Interviewer: The target is a YggU-like protein from Sordariales, possibly one domain of it: MSTQRALWFVASKASKKPSPQGTQGGTIYIHCHVKPGASKNREGVTSITDEAVEICVAAQAKEGEANKAVVKVLSEALNLPKSNLEITQGLKSRAKTIAVAAPGSWVGGSGGEAECLERVKTHLNKATEA

The starting design is a 68-residue minibinder: PDYEALFERMKGMSDEEIEAALQDPEIKRGMRAFMARRMAAAGRPPLNPNPEEWSDDTLLYQVFDFLD

Modelled complex:
């Protein structure tokens, strides 16, 4: 029986050569639930559960505006450029999957995936408290 | 099909018109390859460099984002 996870990591496949960084780069996936129509001052990450990151955006249910707002909220929360993020599922849905290109420095060290996911959780928890 | 010409026409389309233009599966496949090449040439390579692995939502997201 499948259970949706809020966060997971997929290591980069270097089909030609290993990364010059000497550590696995990869993609972080965030499953989020988006509530549109919030006031602009209340945009942000509202909570994090095992199944989803809850996000409020000011944009109305019009999908293009909500999508831009979600990417902006996550870009700011993670302190990563918007170009590191893309929506891979749920373009027209409140339940969206966001792919994030993990910086090599996030995946470095002996912990790899686990360290990367803990860094993401730390950023998102901090954003929730703001 | 001339995907460059299609992409240029999309600059003048609404979001709904772009979605309609991409309904044909063969057009989607070709546009995936075109977008991947165009993005890389612009110095903004896609997160997944294999466009055949992109979901339909990834394709639409990238088209919309690149037109902005």
């Amino acid at each position: 029986m499948s259970t949706q996870r809020a966060l997971w990591f997929v290591a980069s496949k270097a089909s030609k050569k290993p990364s010059p960084q000497g550590t696995q780069g990869g993609t972080i996936y965030i499953h989020c639930h988006v509530k549109p129509g919030a006031s602009k001052n209340r945009e942000g990450v509202t909570s994090i559960t095992d199944e989803a990151v809850e996000i409020c955006v000011a944009a109305q249910a019009k999908e293009g505006e909500a999508n831009k707002a979600v990417v902006k909220v996550l870009s700011e929360a993670l302190n990563l450029p918007k170009s590191n993020l893309e929506i891979t599922q749920g373009l027209k849905s409140r339940a969206k999957t966001i792919a994030v290109a993990a910086p090599g420095s996030w995946v470095g060290g002996s912990g790899g995936e686990a360290e990367c996911l803990e860094r993401v959780k730390t950023h998102l928890n901090k954003a929730t408290e703001a | 099909p001339d995907y460059e010409a299609l992409f240029e026409r999309m600059k003048g389309m609404s979001d709904e018109e772009i979605e309609a233009a991409l309904q044909d599966p063969e057009i989607k496949r070709g546009m995936r390859a075109f977008m991947a090449r165009r993005m890389a040439a612009a110095g903004r390579p896609p997160l997944n460099p294999n466009p055949e692995e992109w979901s339909d939502d990834t394709l639409l997201y990238q088209v919309f984002d690149f037109l902005d």

How does it sit?

Designer: Every structure and binding effect here is a model prediction, with no experiment behind it. The binder's fourth helix and the preceding loop lie against the target's strands. Binder Leu47 rests on target Asn84, Glu86 and Ala99 to Ala101, and binder Tyr61 on target Val71, Glu86, Ile87 and Leu91. Binder Asp57 hydrogen-bonds to the target's backbone at Gly90 and Leu91.

Interviewer: The first trial is Asp15Ser, at a second-helix position with no steady contact. Is the binder worse for it?

Designer: No, it is predicted to bind better, and becomes the best design so far. Ser15 grazes target Glu63, so removing a negative charge probably eases repulsion.

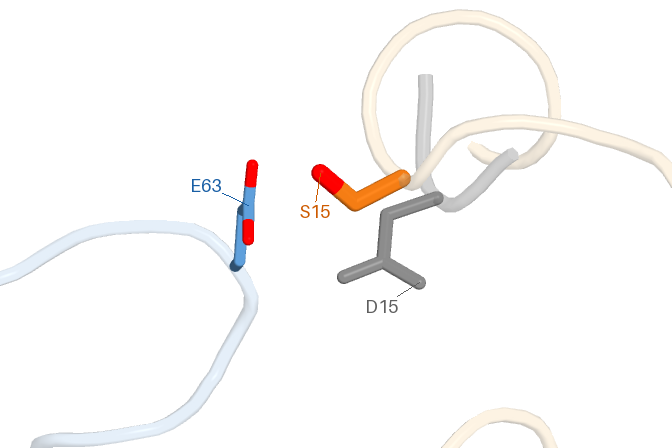
Asp15Ser near target Glu63, with the old side chain gray, the new one orange and target residues blue. Each close-up shows one of several predicted models, with close polar atoms joined by dashes; some don't hold up in repeat predictions, and the text doesn't count them.

Interviewer: Binder Asn48, in the loop, also lacks a steady contact. Does Asn48Glu give the target a stronger partner?

Designer: No, a far weaker one in prediction, with no reliable placement on the target. The contacts don't explain why.

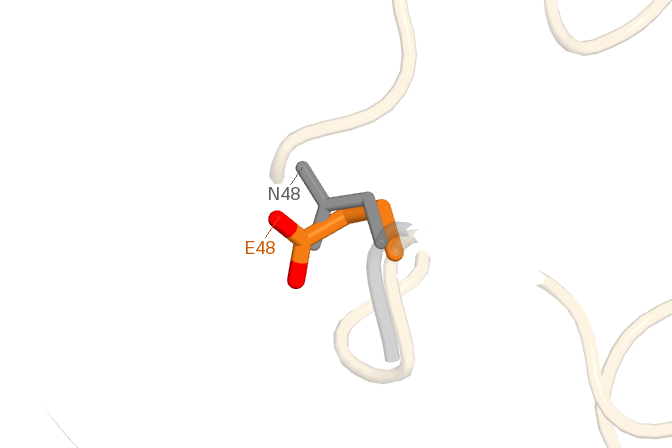
Asn48Glu, with no target residue close enough to draw.

Interviewer: Judge Ser15Glu, Glu19Asp, Asp57Glu and Tyr61Arg together. Besides the contacts described, binder Glu19 forms a salt bridge with target Lys92. Does binding drop?

Designer: Yes, predicted binding drops sharply, leaving no convincing complex. Putting arginine on a largely hydrophobic patch is one plausible cause among several.

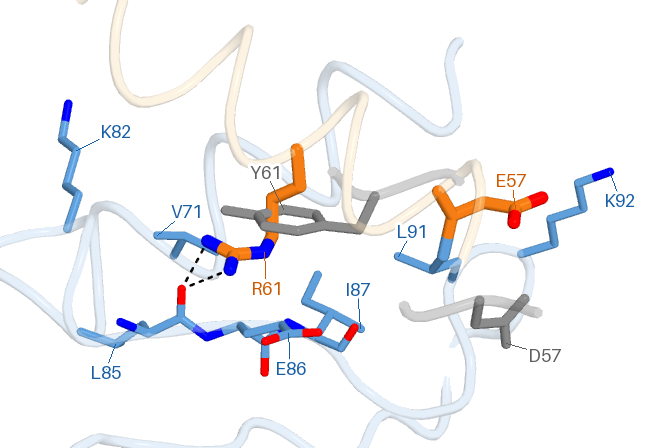
Tyr61Arg and Asp57Glu near target Val71, Ile87 and Leu91.

Interviewer: Next come Glu19Phe, Asp57Glu, Thr58Gln and Gln62Tyr. Binder Thr58 skims target Glu86 to Thr88, and binder Gln62 hydrogen-bonds to that Glu86. Is this a worse binder?

Designer: Yes, far worse by prediction, and its position is uncertain. The Lys92 salt bridge becomes impossible, and the longer Glu57 may overshoot its backbone partners.

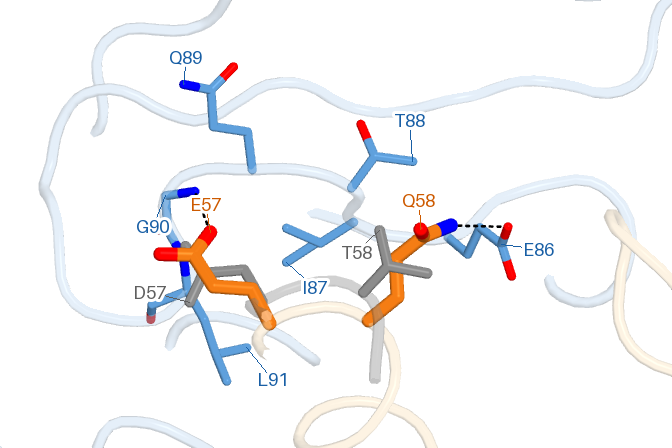
Asp57Glu and Thr58Gln beside target Glu86 to Leu91.

Interviewer: In the binder's loop, Arg44 has no steady contact, while Ser55 hydrogen-bonds to target Thr88's backbone. Do Arg44Phe, Ser55Tyr and Thr58Ile make a stronger partner?

Designer: No, a much weaker one is predicted, without a settled binding mode. Tyrosine may be too big for serine's close approach.

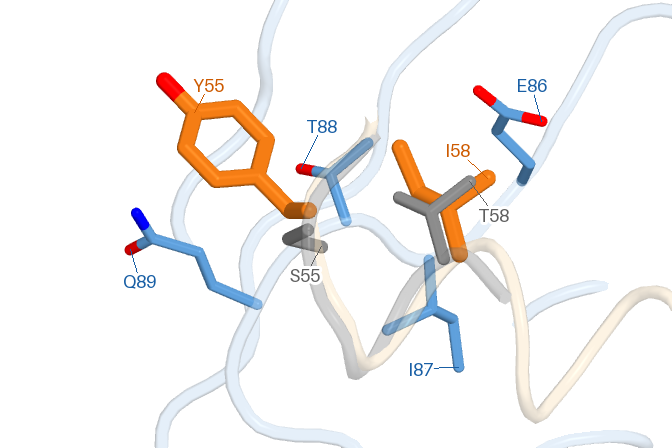
Thr58Ile and Ser55Tyr, overlaid on the earlier pose, near target Glu86 to Gln89.

Interviewer: Take Glu19Tyr, Leu47Arg and Asp57Val, which replace the Lys92 partner, the leucine on the strands and the aspartate holding the target's backbone. Does binding fall?

Designer: Yes, steeply in the model, which finds no dependable fit. Valine's side chain cannot hydrogen-bond, and arginine brings charge to a mostly nonpolar spot. Either could matter.

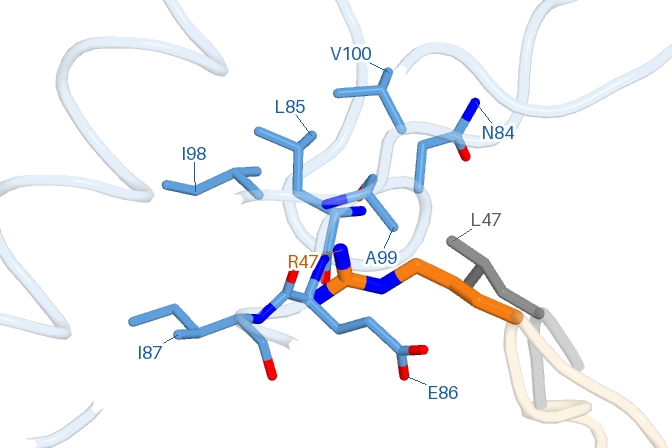
Leu47Arg, overlaid on the earlier pose, near target Asn84, Glu86 and Ala99.

Interviewer: Leu47Ala, Thr58Glu and Tyr61Trp change three residues beside target Glu86. Is binding worse?

Designer: Yes, it is predicted to be far worse, with no clear docking. Alanine may cover too little surface, and binder Glu58 could repel Glu86.

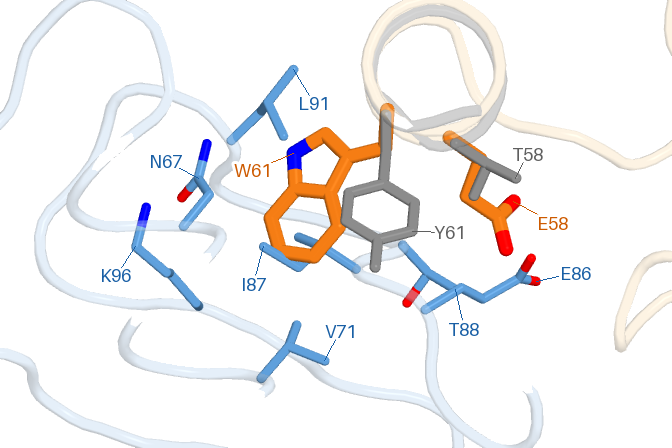
Tyr61Trp and Thr58Glu, overlaid on the earlier pose, near target Val71, Glu86 and Ile87.

Interviewer: What about Leu47Val, Asn48Glu and Val63Ile? Of these binder residues, only Leu47 has steady contacts. A stronger partner?

Designer: Yes, a stronger one in prediction, and all three substitutions carry forward. Val47 keeps most of leucine's contacts and adds target Leu85. Both Val47 and Glu48 use their backbones to hydrogen-bond with target Glu86, while Ile63 stays off the interface. Valine favors extended backbones, which may help the loop lie along the strand. Since Asn48Glu alone fares badly, its effect seems to depend on the accompanying changes.

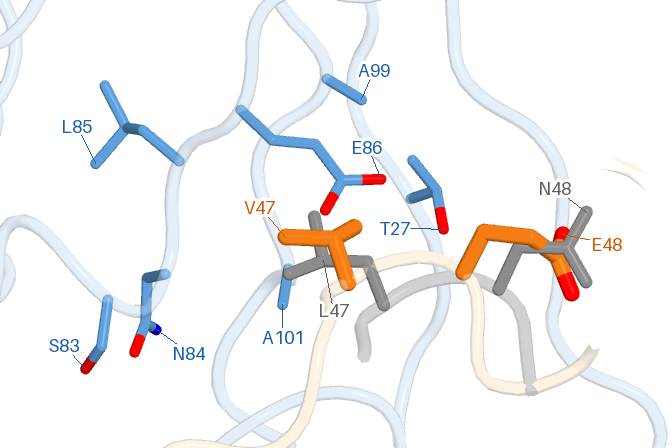
Leu47Val and Asn48Glu near target Thr27, Leu85, Glu86 and Ala99.

Interviewer: Judge Glu19Asp, Val47Gln, Glu53Asp and Asp57Glu on that design. Binder Glu53 has no steady contact; the others engage target Lys92, the strands and Leu91. Does binding drop?

Designer: Yes, the predicted drop is large, and no trustworthy arrangement emerges. Every charge is preserved, so side-chain reach or a polar residue at 47 may be responsible.

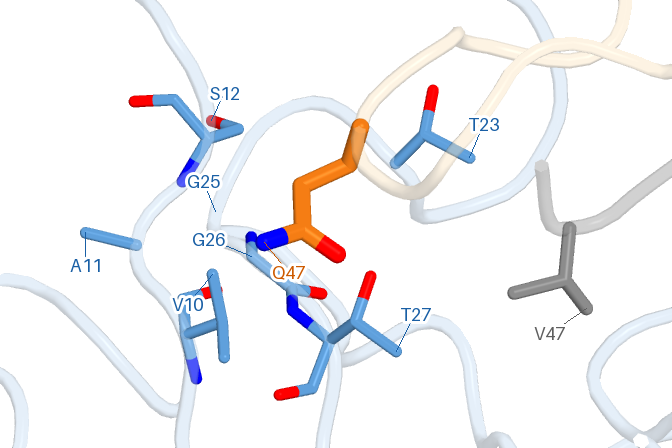
Val47Gln, overlaid on the earlier pose, near target Ser12, Gly26 and Thr27.

Interviewer: Binder Leu60, like Tyr61, leans on target Leu91. Do Leu60Gln, Tyr61Thr and Gln62Asn make a worse binder?

Designer: Yes, a far worse one is predicted, with its placement in doubt. Polar or smaller replacements probably strip the hydrophobic cover from Leu91.

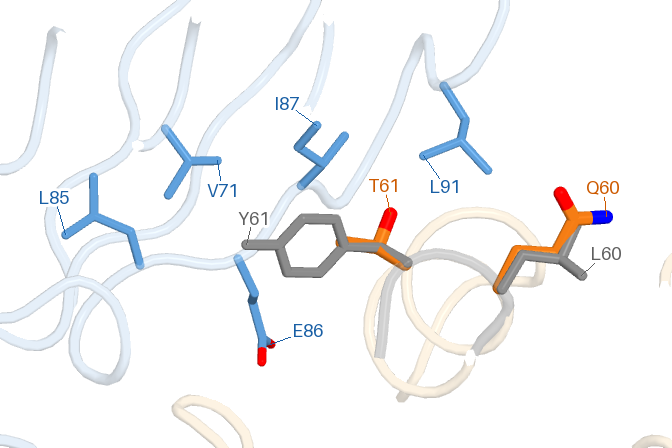
Tyr61Thr and Leu60Gln, overlaid on the earlier pose, near target Val71, Ile87 and Leu91.

Interviewer: Binder Glu48 has that backbone bond to target Glu86. Does Glu48His alone give a stronger partner?

Designer: No, a weaker one in the model. His48 lies against target Tyr29 and hydrogen-bonds to both it and Glu86. Those contacts look reasonable and don't account for the loss.

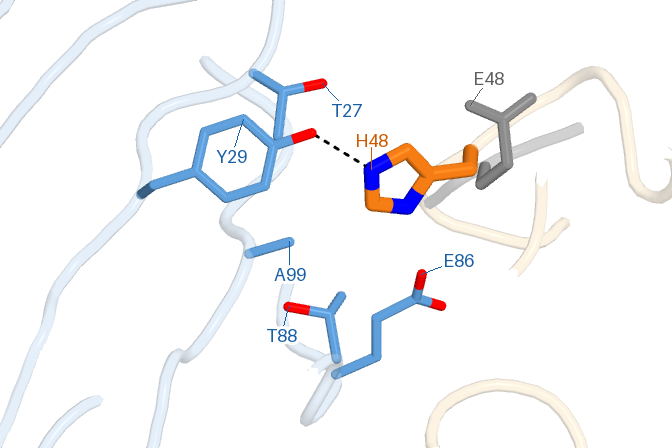
Glu48His near target Tyr29 and Glu86.

Interviewer: Consider Glu19Asp, Asp57Arg and Leu60Gln, at the contacts with target Gly90 to Lys92. Does binding decline?

Designer: Yes, heavily by prediction, and the binder has no well-defined seat. Backbone NH groups suit an acceptor like aspartate, so arginine is a likely mismatch, though it isn't tested alone.

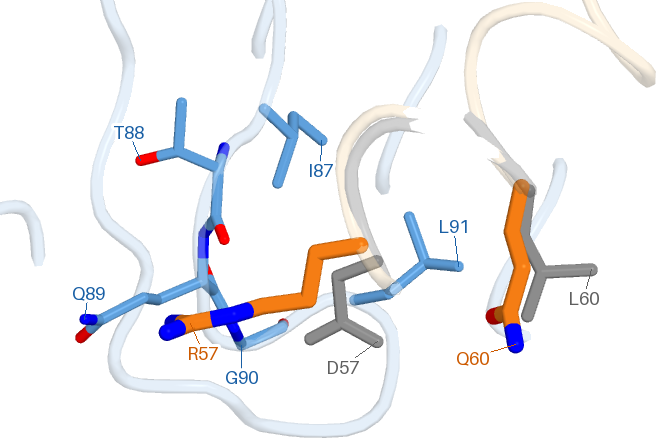
Asp57Arg and Leu60Gln, overlaid on the earlier pose, near target Gln89 to Leu91.

Interviewer: Gln62Lys replaces the glutamine hydrogen-bonded to target Glu86. Is it worse than the best design so far?

Designer: Yes, it is predicted to bind worse. Lys62 forms a salt bridge with Glu86, but binder Val47 loses its backbone bond to that residue, and binder Thr58 its bond to target Ile87's backbone. Binder Glu48 gains a bond to target Tyr29 but sits near Glu86's like charge. The salt bridge may not repay that rearrangement.

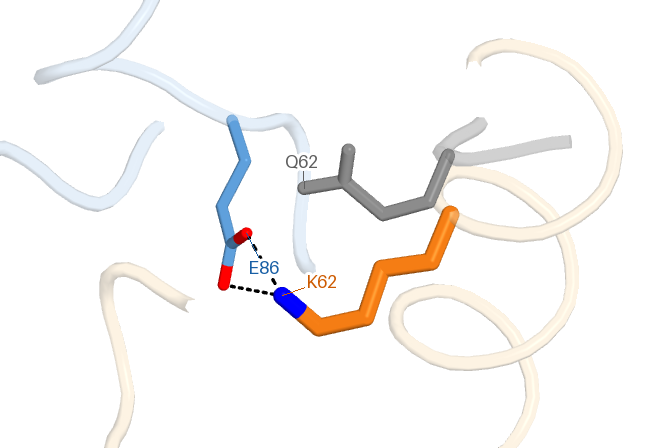
Gln62Lys beside target Glu86.

Interviewer: Now Gln62Lys comes with Phe64Leu, Asp65Tyr and Phe66Gly. Binder Phe64 touches target Leu91, while Asp65 and Phe66 have no steady contacts. A stronger partner?

Designer: Yes, a far stronger one in prediction, and it becomes the best design so far. Tyr65 lies across the target's helix at Gly64, Asn67 and Lys68, hydrogen-bonding to Asn67. Lys62 pairs with target Glu86, while Leu64 and Gly66 make no steady contact. Binder Ser15 now bonds to target Glu63 and binder Glu16 pairs with target Lys92, although the loop's backbone bonds to Glu86 go. Tyr65's added surface is the likeliest explanation, but no variant isolates it.

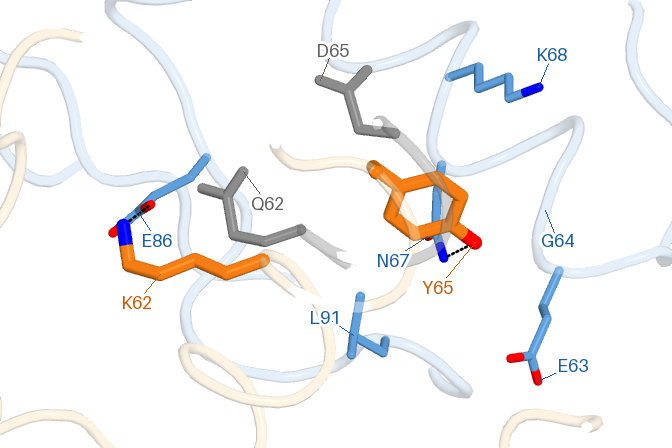
Asp65Tyr and Gln62Lys near target Gly64, Asn67, Lys68 and Glu86.

Interviewer: Judge Glu19Thr, Val47Arg and Lys62Tyr. They replace salt-bridge partners of target Lys92 and Glu86, and the valine on the strands, whose backbone now bonds to target Thr27. Does binding drop?

Designer: Yes, modelled binding plunges, with no credible complex. Losing two charge pairs while crowding the valine's site could explain it.

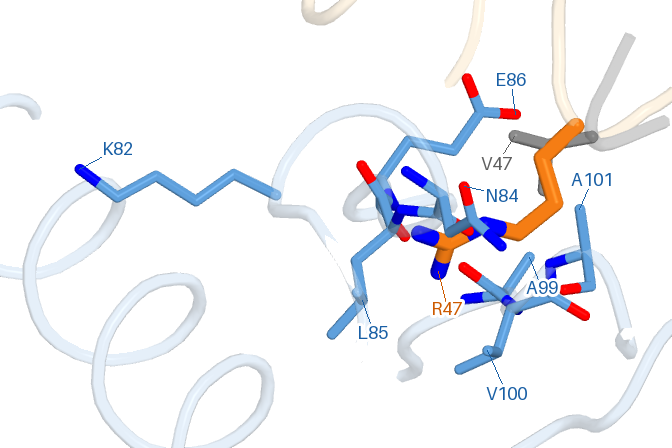
Val47Arg, overlaid on the earlier pose, near target Asn84, Glu86 and Ala99 to Ala101.

Interviewer: Binder Glu16 pairs with target Lys92, Asp57 holds the target's backbone, and Asp68 brushes target Lys68. Is the design worse after Glu16Ala, Asp57Gly and Asp68Glu?

Designer: Yes, far worse in prediction, and it cannot be placed with confidence. Glycine lacks a side chain for those backbone bonds and may also loosen the helix.

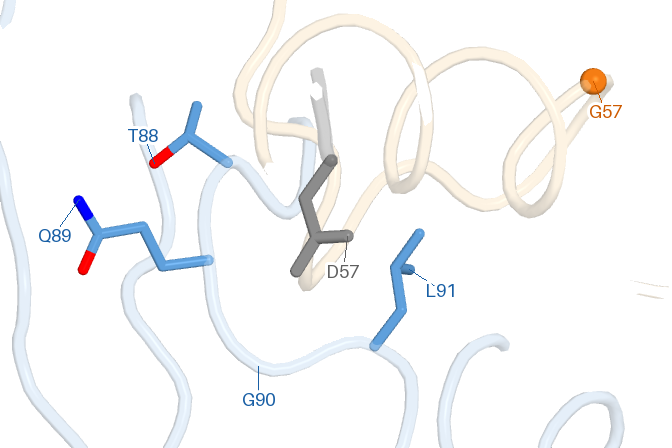
Asp57Gly, overlaid on the earlier pose, near target Thr88 to Leu91.

Interviewer: Binder Pro45 sits against target Ser83 and Asn84, Glu48 bonds to target Tyr29, and the binder's Tyr61 and Tyr65 cover strand and helix. Do Pro45Gln, Glu48Phe, Tyr61Trp and Tyr65Leu give a stronger partner?

Designer: No, a far weaker one is predicted. Phe48 spreads over target Thr27, Tyr29, Thr88 and Ala99, and Trp61 reaches target Asn67 and Lys68. But Leu65 keeps only Lys68, Gln45 makes just glancing contact, and the binder's links from Ser15 and Glu16 disappear. Larger aromatics apparently don't offset those losses.

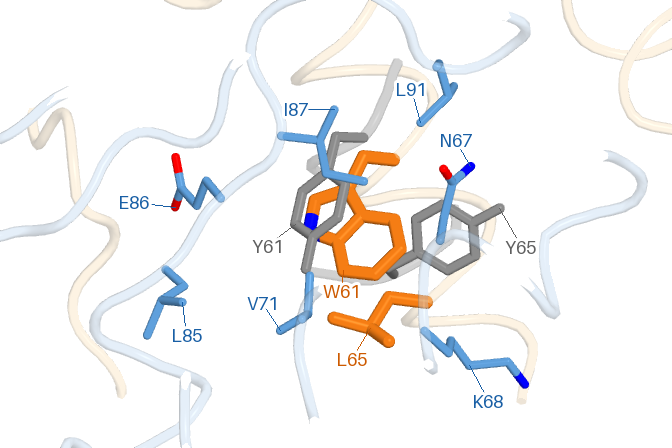
Tyr61Trp and Tyr65Leu near target Asn67, Lys68, Val71 and Leu91.

Interviewer: Which design is best overall?

Designer: The one carrying Asp15Ser, Leu47Val, Asn48Glu, Gln62Lys, Val63Ile, Phe64Leu, Asp65Tyr and Phe66Gly. It is predicted to bind far better than the start, with a confidently modelled interface.

Its sequence is: PDYEALFERMKGMSSEEIEAALQDPEIKRGMRAFMARRMAAAGRPPVEPNPEEWSDDTLLYKILYGLD

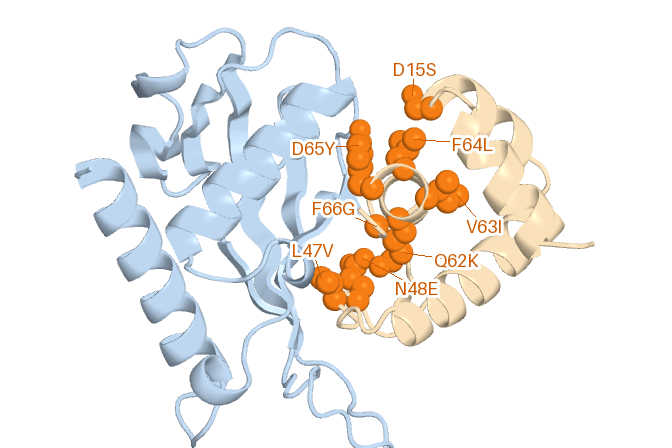
The final complex, with the target pale blue, the binder pale orange and side chains that differ from the start as orange spheres.

Interviewer: What does this target want from a binder?

Designer: The predictions favor a compact hydrophobic residue at binder position 47 on the strands, Leu60 and Tyr61 over target Leu91, and Tyr65 against the target's helix. They favor short polar residues at the target's backbone, namely Ser55 and Asp57, along with a neutral Ser15 near target Glu63 and glutamates at 16 and 19 for target Lys92. Binder Glu48 and Lys62 are favored only alongside other changes.

They argue against replacing Asp57 or Tyr61, putting long polar residues at 47, and adding a salt bridge at the expense of backbone bonds. Most of those warnings come from combined substitutions, so the blame for any single one remains uncertain.